# Fitting a nanobody to the helices and acidic loop of a DUF1844 protein

This site asks a binder to handle two kinds of chemistry at once. Its helices offer hydrocarbon side chains mixed with small residues, a surface to be matched by shape. Beside them runs a loop with exposed backbone and acidic side chains, which need polar partners or continued access to water.

The target is a DUF1844 domain-containing protein from Actinomycetota: MSGTSSDEARDIAEVPAVEVINTVAVHLLSAAAVKCGLADDPESQLDLDEARKLINALAGLVTASAPELGDHHARALRDGLRTVQLAFREASHFPDEPGKGPGEKWTGPVN

The starting binder is a nanobody (VHH): EVQLVESGGGVVQPGGSLRLSCVASRITLSDSVMAWYRQTPGNQRDWLATILPMGISIYADSVKGRFTVSRDNAKNTVYLQMNSLRPEDTALYYCRDKTRKYWGQGTLVTVSS

Computed backbone of the complex, before any changes:
Amino acid sequence: MSGTSSDEARDIAEVPAVEVINTVAVHLLSAAAVKCGLADDPESQLDLDEARKLINALAGLVTASAPELGDHHARALRDGLRTVQLAFREASHFPDEPGKGPGEKWTGPVN
Amino acid sequence: EVQLVESGGGVVQPGGSLRLSCVASRITLSDSVMAWYRQTPGNQRDWLATILPMGISIYADSVKGRFTVSRDNAKNTVYLQMNSLRPEDTALYYCRDKTRKYWGQGTLVTVSS
Repeated sequence: MSGTSSDEARDIAEVPAVEVINTVAVHLLSAAAVKCGLADDPESQLDLDEARKLINALAGLVTASAPELGDHHARALRDGLRTVQLAFREASHFPDEPGKGPGEKWTGPVN
Repeated sequence: EVQLVESGGGVVQPGGSLRLSCVASRITLSDSVMAWYRQTPGNQRDWLATILPMGISIYADSVKGRFTVSRDNAKNTVYLQMNSLRPEDTALYYCRDKTRKYWGQGTLVTVSS
């Protein structure tokens, strides 16, 4: 009865850790994408200070969790992370030095 | 030159469905952030949905639950599935490659009783 139970009703004790981690990572990625201007209305949604926090958190989470997530999930999240790191740099008036951008202490410089 | 070409627009009744396609030439979409917008006369383009290269998508509140964006990299195509259409969905629909900053030419959707 998948569509019959809401996420609010799920007993966290029954959710596998990998699923929790992936859900949190996807939320971080989606929020970062919005704050990097990949959704709508750059004047109201673009917020690079908030994006930096989200990208840093995502990069740390993905880096720490990659062994548990498996190759396919980890690769997808790293691709998404790269996407928002590049969008962040594109939106920056004064781009960070290579290696100093959000998440780059874990990923290295983004290309 | 680079072109994004939308298709699949048309006239439907309220409650109906349409699937829009956006096909690229001269560029590969697989690593692009793609989006759909719509525009009514006299108004700015409204953002509807964004899809990231790895498939995660974000929706405007006005279409969440009714529209679904997807991609088929083998066909170099992005889709917008539109369900439960309403008269206020009548607009010219555009796809955009947000990574490379290209717009399509638009496809017209008319929802009328």

Residues are numbered sequentially along each chain, without an antibody numbering scheme. All structures and outcomes here are computed, with each change judged from a predicted complex and nothing measured.

At the start, the binder's CDR2 loop lies against target helix residues V26, L29, V34, A76, G80 and T83. Binder V33, W47, T50 and K98 meet the target loop from G37 to D40, and binder K101 forms a salt bridge with target E90. Each step alters the reference, meaning the best design so far, and is compared with it.

## CDR2 against the helices

Step 1 makes G55D/I58L, and the predicted interaction with the target suffers. Binder position 55 has no lasting contact as either glycine or aspartate. L58 keeps the isoleucine's contact with target V34 and adds A39, but binder L52 loses target L29. Replacing a flexible glycine could strain CDR2, though the pair leaves the cause open. The starting design remains the reference.

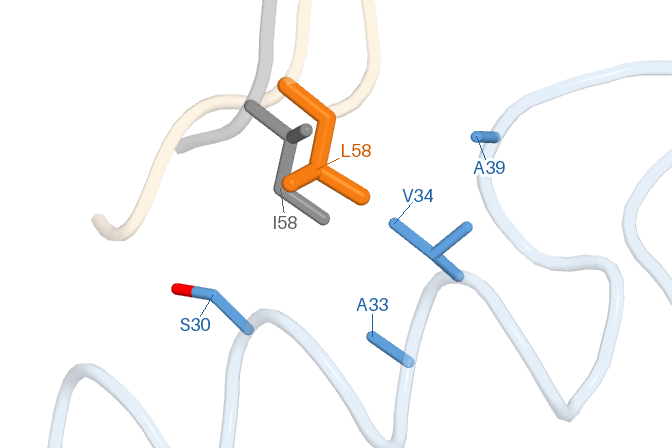
I58L near target S30, A33, V34 and A39, with the old side chain gray, the new one orange and target residues blue. Here and below, any dashes link polar atoms that lie close in one sampled model; the discussion ignores those that don't recur across predictions.

Given M54L/I56V in step 2, the binder is expected to bind worse. Its M54 lies across target L29, A76 and G80, whereas L54 meets only D79. The shorter V56 keeps target L29 but gives up V26, and binder T50 stops leaning on target L38. Both changes surrender nonpolar contact, so either could be responsible, and neither is kept.

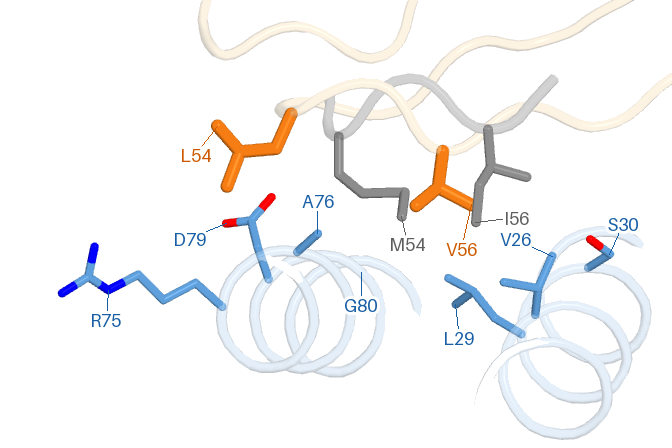
M54L/I56V with target V26, L29, S30, A76, D79 and G80.

After L52Y in step 3, modelled binding falls sharply. Binder L52 rests against target L29, but with tyrosine there the model cannot place the nanobody reliably. A rigid ring with a hydroxyl may be too large for the space the leucine fills.

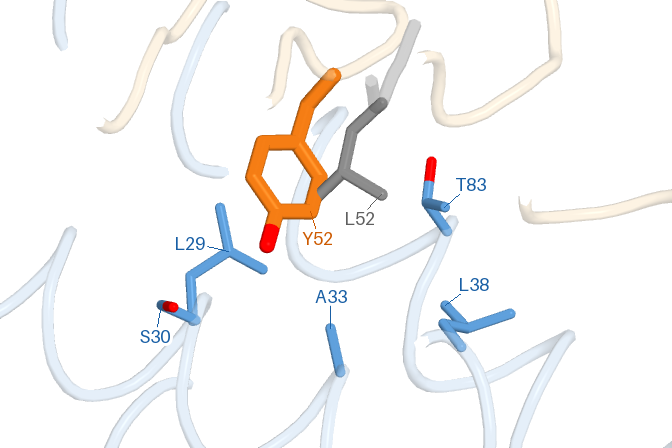
L52Y beside target L29, S30, A33, L38 and T83.

Carrying P53K/I58M in step 4, the binder is severely impaired in predicted binding. In the reference, its P53 touches target T83 and its I58 touches V34; the variant has no dependable docking position. Lysine removes proline's backbone restraint and adds a charge, while methionine replaces a branched side chain with a flexible one. Their effects cannot be separated.

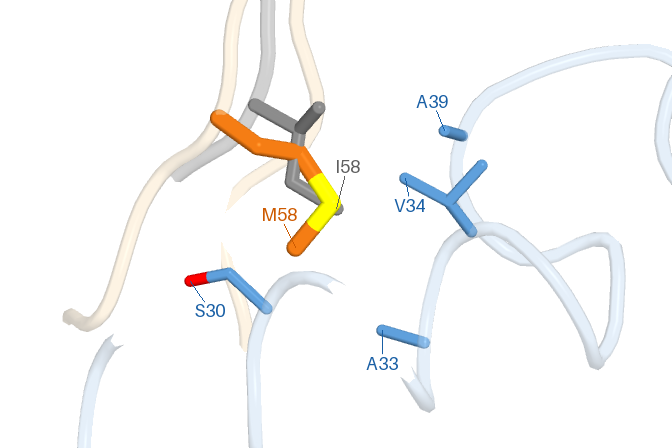
I58M near target S30, A33, V34 and A39.

## CDR1 and CDR2 around target L29 and L38

Step 5 introduces V33Y, and the computed interaction suffers badly. Binder V33, in CDR1, makes a compact hydrophobic contact with target L38. With tyrosine, the arrangement of the complex becomes uncertain, which suggests little spare room beside that leucine.

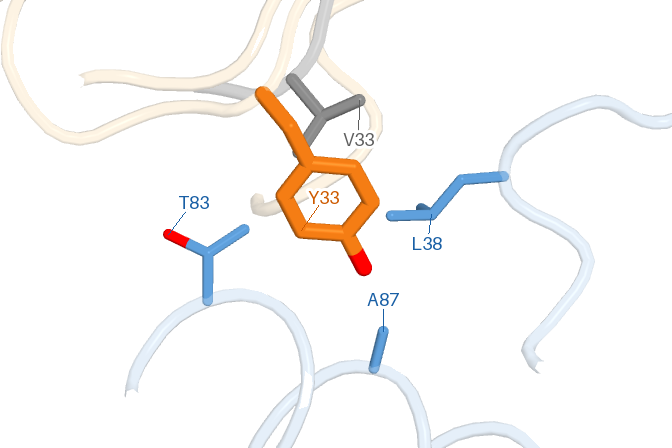
V33Y with target L38, T83 and A87.

With L52F/I56R in step 6, the binder will likely bind far worse, the model indicates. Its L52 and I56 both cover target L29, and I56 also reaches V26. The variant finds no convincing placement. An aromatic ring may crowd this patch, and arginine brings a charge to a hydrocarbon surface; either could disrupt it.

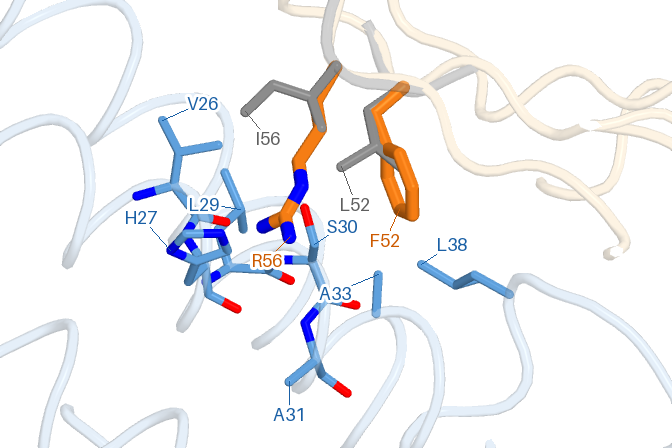
L52F/I56R laid onto the earlier design's pose, near target V26, L29, S30, A33 and L38.

Per the model, binding drops steeply after I56N/I58V in step 7. The binder's two isoleucines cover target V26, L29 and V34, and without them no trustworthy complex emerges. Asparagine offers a polar amide to nonpolar neighbours, and valine shortens the reach at 58. Weaker hydrophobic cover is a reasonable reading, without singling out either change.

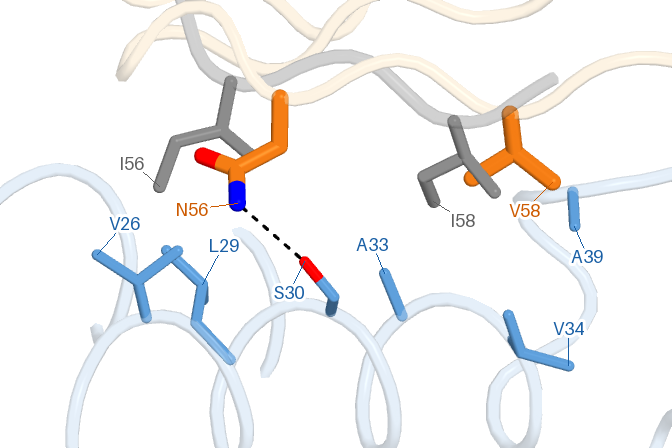
I56N/I58V with target V26, L29, S30, A33, V34 and A39.

Carrying T28S/I58L in step 8, the binder is improved in predicted binding. Neither threonine nor serine at binder position 28 holds a contact with the target. Where I58 touches only target V34, L58 spreads across A33, V34, L38 and A39, although binder K98 eases away from L38. Leucine branches farther from the backbone, which may help it span helix and loop. Yet I58L also appears in step 1, so its partner change seems to matter, and it cannot take sole credit. Both changes enter the reference.

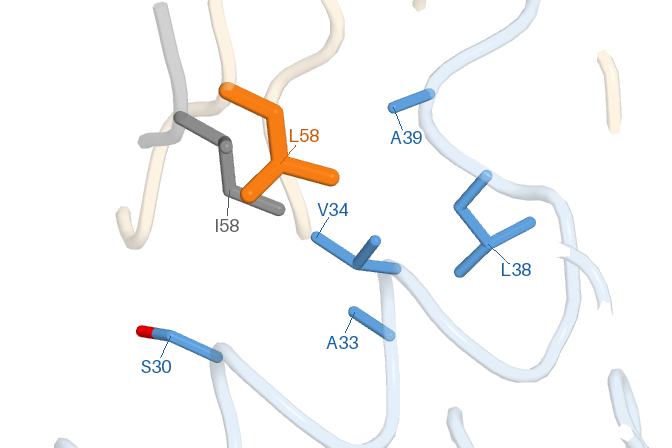
I58L among target S30, A33, V34, L38 and A39.

## The span between the helices, and CDR3

Step 9 makes M54L alone, and the modelled interaction suffers heavily. In the current reference, binder M54 touches target L29 and G80; leucine meets A76 and D79 instead. Farther away, binder Y37 loses a hydrogen bond to target D40, W47 loses target D41, and T50 no longer rests on target L38. Methionine's slender, flexible chain may fit between the helices in a way that branched leucine cannot, with consequences for how the whole nanobody sits.

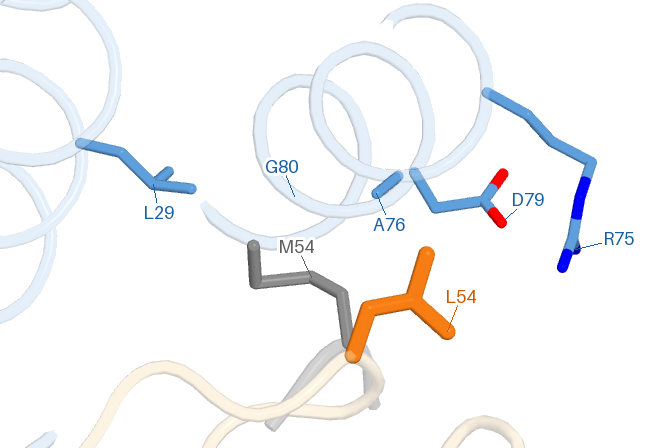
M54L near target L29, A76, D79 and G80.

Given only L52F in step 10, the binder is predicted to bind much worse. Its L52 now sits against target A33 and T83, and phenylalanine leaves the docking unresolved. Since this ring lacks tyrosine's hydroxyl, bulk or shape becomes the likelier explanation for step 3 as well.

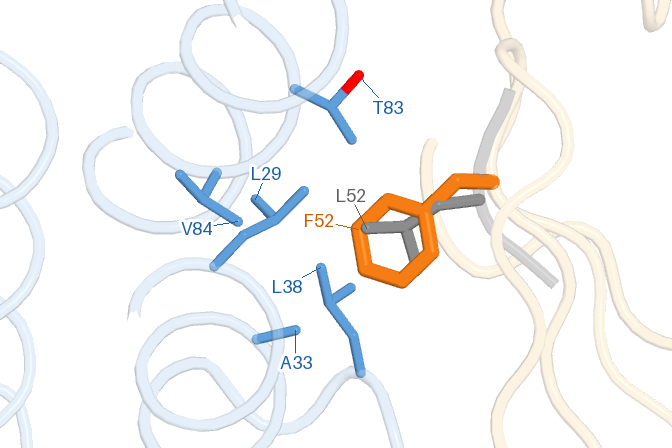
L52F with target L29, A33, L38, T83 and V84.

After L52Y/I56N in step 11, computed binding moves far downward. In the reference, binder L52 meets target A33 and T83, while I56 lies over V26, L29 and S30. The variant yields no reliable contacts to compare. L52Y is already damaging alone in step 3, so this says little about asparagine at 56.

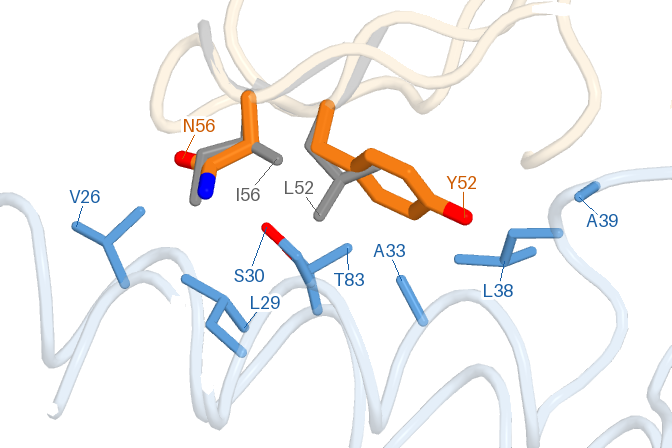
L52Y/I56N laid onto the earlier design's pose, near target V26, L29, S30, A33 and T83.

Carrying L52W/K98R in step 12, the binder is greatly impaired in predicted binding, and again has no settled position. Tryptophan puts a still larger ring where L52 meets target A33 and T83. Binder K98, in CDR3, only grazes target G37, L38 and D40, and arginine preserves its charge. The earlier aromatics make W52 the main suspect, leaving R98 unjudged.

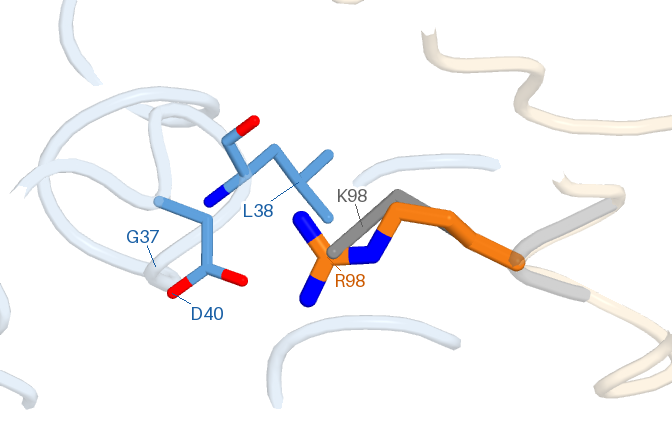
K98R laid onto the earlier design's pose, beside target G37, L38 and D40.

## CDR2 from the helices to the acidic loop

Step 13 makes I56V, and the predicted interaction benefits. Valine gives up the isoleucine's contact with target V26 but keeps L29 and S30. Meanwhile binder M54 gains target D79, L58 gains S30, and K98 settles back against L38. Removing one carbon may let the neighbours seat more closely while position 56 stays hydrophobic. Together with step 9, this points to M54L as the liability in step 2, although the background differs. V56 joins the reference.

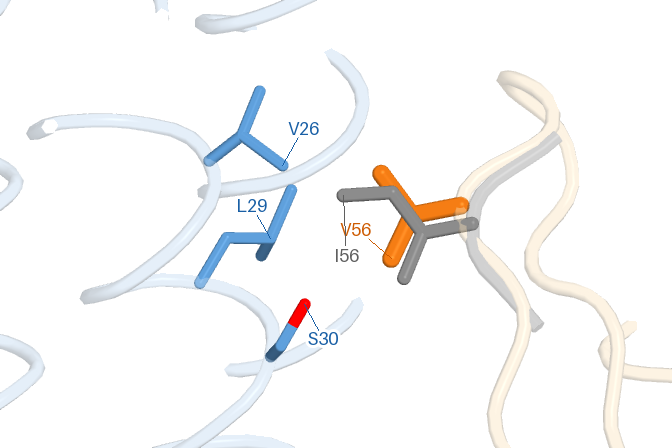
I56V beside target V26, L29 and S30.

With M54L/L58Y in step 14, the binder is expected to bind far worse. Its M54 spans target L29, A76, D79 and G80, and its L58 nestles among S30, A33, V34, L38 and A39. The double variant cannot be docked with any certainty. Tyrosine may overfill the space at 58, but M54L is costly enough alone to obscure that.

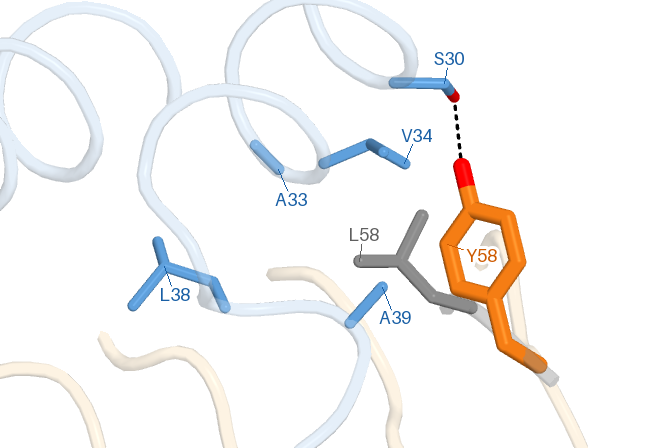
L58Y among target S30, A33, V34, L38 and A39.

Per the model, binding falls a long way after V56S in step 15. Valine presses on target L29 and S30, whereas serine merely brushes V26 and L29. Binder W47 and K98 gain hydrogen bonds to the target loop's backbone, but binder Y37 loses target D40 and W47 loses D41. The new bonds apparently do not compensate, and the gain in step 13 seems to depend on keeping enough hydrocarbon at 56.

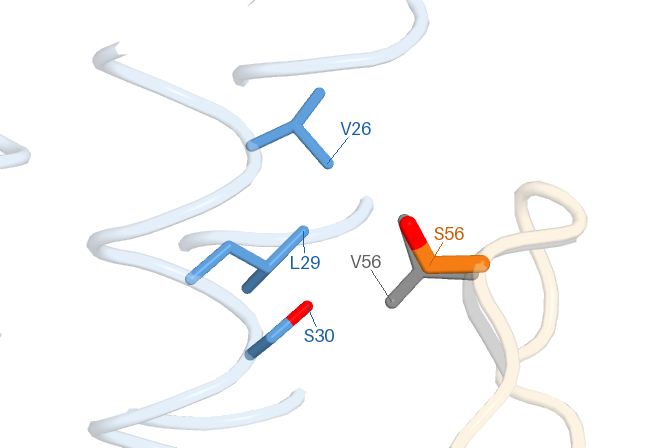
V56S near target V26, L29 and S30.

Carrying T50S in step 16, the binder is strongly impaired in modelled binding. Serine preserves threonine's hydrogen bond to the backbone of target L38 but loses the nonpolar contact with that residue. The loop contacts also rearrange: binder Y37 trades target D40 for D41, W47 loses D41, R96 forms a salt bridge with it, and L52 picks up target A33. Threonine's methyl group probably helps hold the loop in a favourable position, which the hydroxyl alone cannot do.

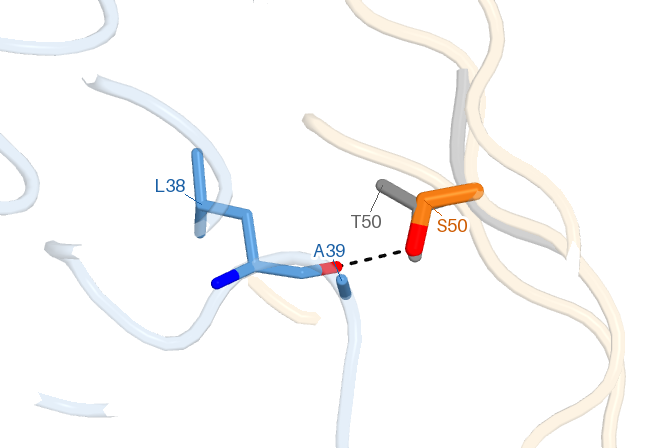
T50S beside target L38 and A39.

Step 17 makes L52I/M54L, and the predicted interaction suffers greatly. Binder I52 retains the leucine's contacts with target L29 and T83. L54 keeps target L29 and A76 but exchanges D79 and G80 for V26 and L77. Binder P53 gains target D79, while L58 loses S30 and K98 loses L38. These shifts do not clearly account for so large a drop. It agrees with the other M54L variants, and the effect of I52 itself remains unknown.

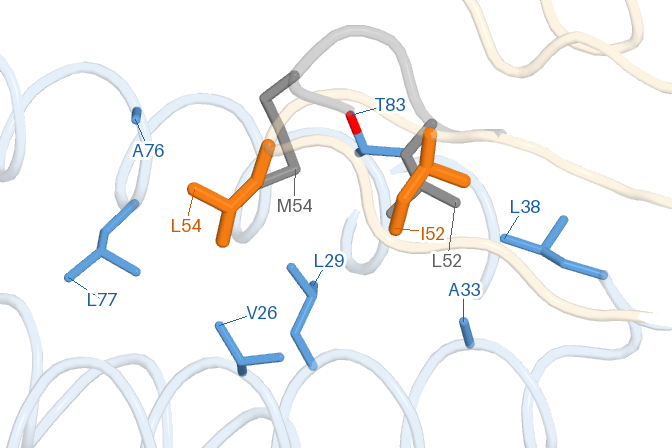
L52I/M54L with target V26, L29, A76, L77 and T83.

## What this target wants from a binder

The best design is the reference from step 13, carrying T28S/I56V/I58L. It has a confidently modelled interface and is predicted to bind far better than the start.

Its sequence is: EVQLVESGGGVVQPGGSLRLSCVASRISLSDSVMAWYRQTPGNQRDWLATILPMGVSLYADSVKGRFTVSRDNAKNTVYLQMNSLRPEDTALYYCRDKTRKYWGQGTLVTVSS

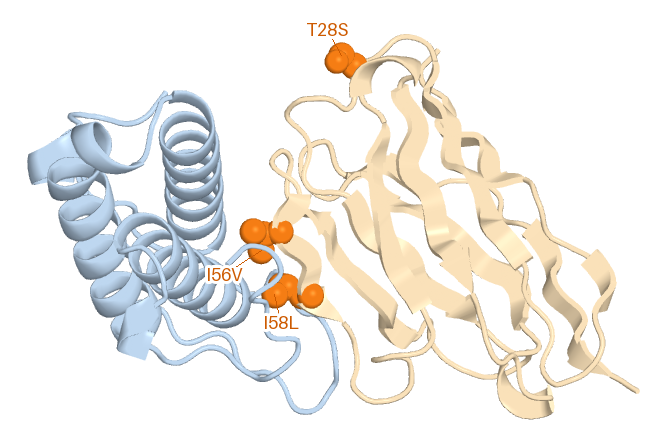
The final complex, with the target pale blue, the binder pale orange and the side chains that differ from the start as orange spheres.

The predictions favor a closely fitted, nonaromatic, hydrophobic CDR2. On the binder, they favor leucine at 52 against target L29 and T83, flexible methionine at 54 reaching from L29 to G80, and compact valine at 56 over L29 and S30. Leucine at 58 bridges the target's helix and loop, though its benefit is seen only alongside T28S. Proline at 53 rests on target T83, and its one replacement is not tested alone.

Around target L38, the predictions favor small, nonpolar V33 and a threonine at binder position 50, which supplies both a hydrogen bond and a methyl group. Binder K98 also lies against L38. At the acidic edges, binder Y37 hydrogen-bonds to target D40, W47 covers A39 to D41, and K101 pairs with E90, though none of these is varied independently. Binder D61 sits near target E43, a possible repulsion that remains untested.

The changes to avoid, by these predictions, are aromatic rings at binder positions 33 and 52, leucine at 54, and serine at 50 or 56. Extra hydrogen bonds or a new salt bridge do not rescue the variants that lose nonpolar fit, so side-chain shape deserves attention first.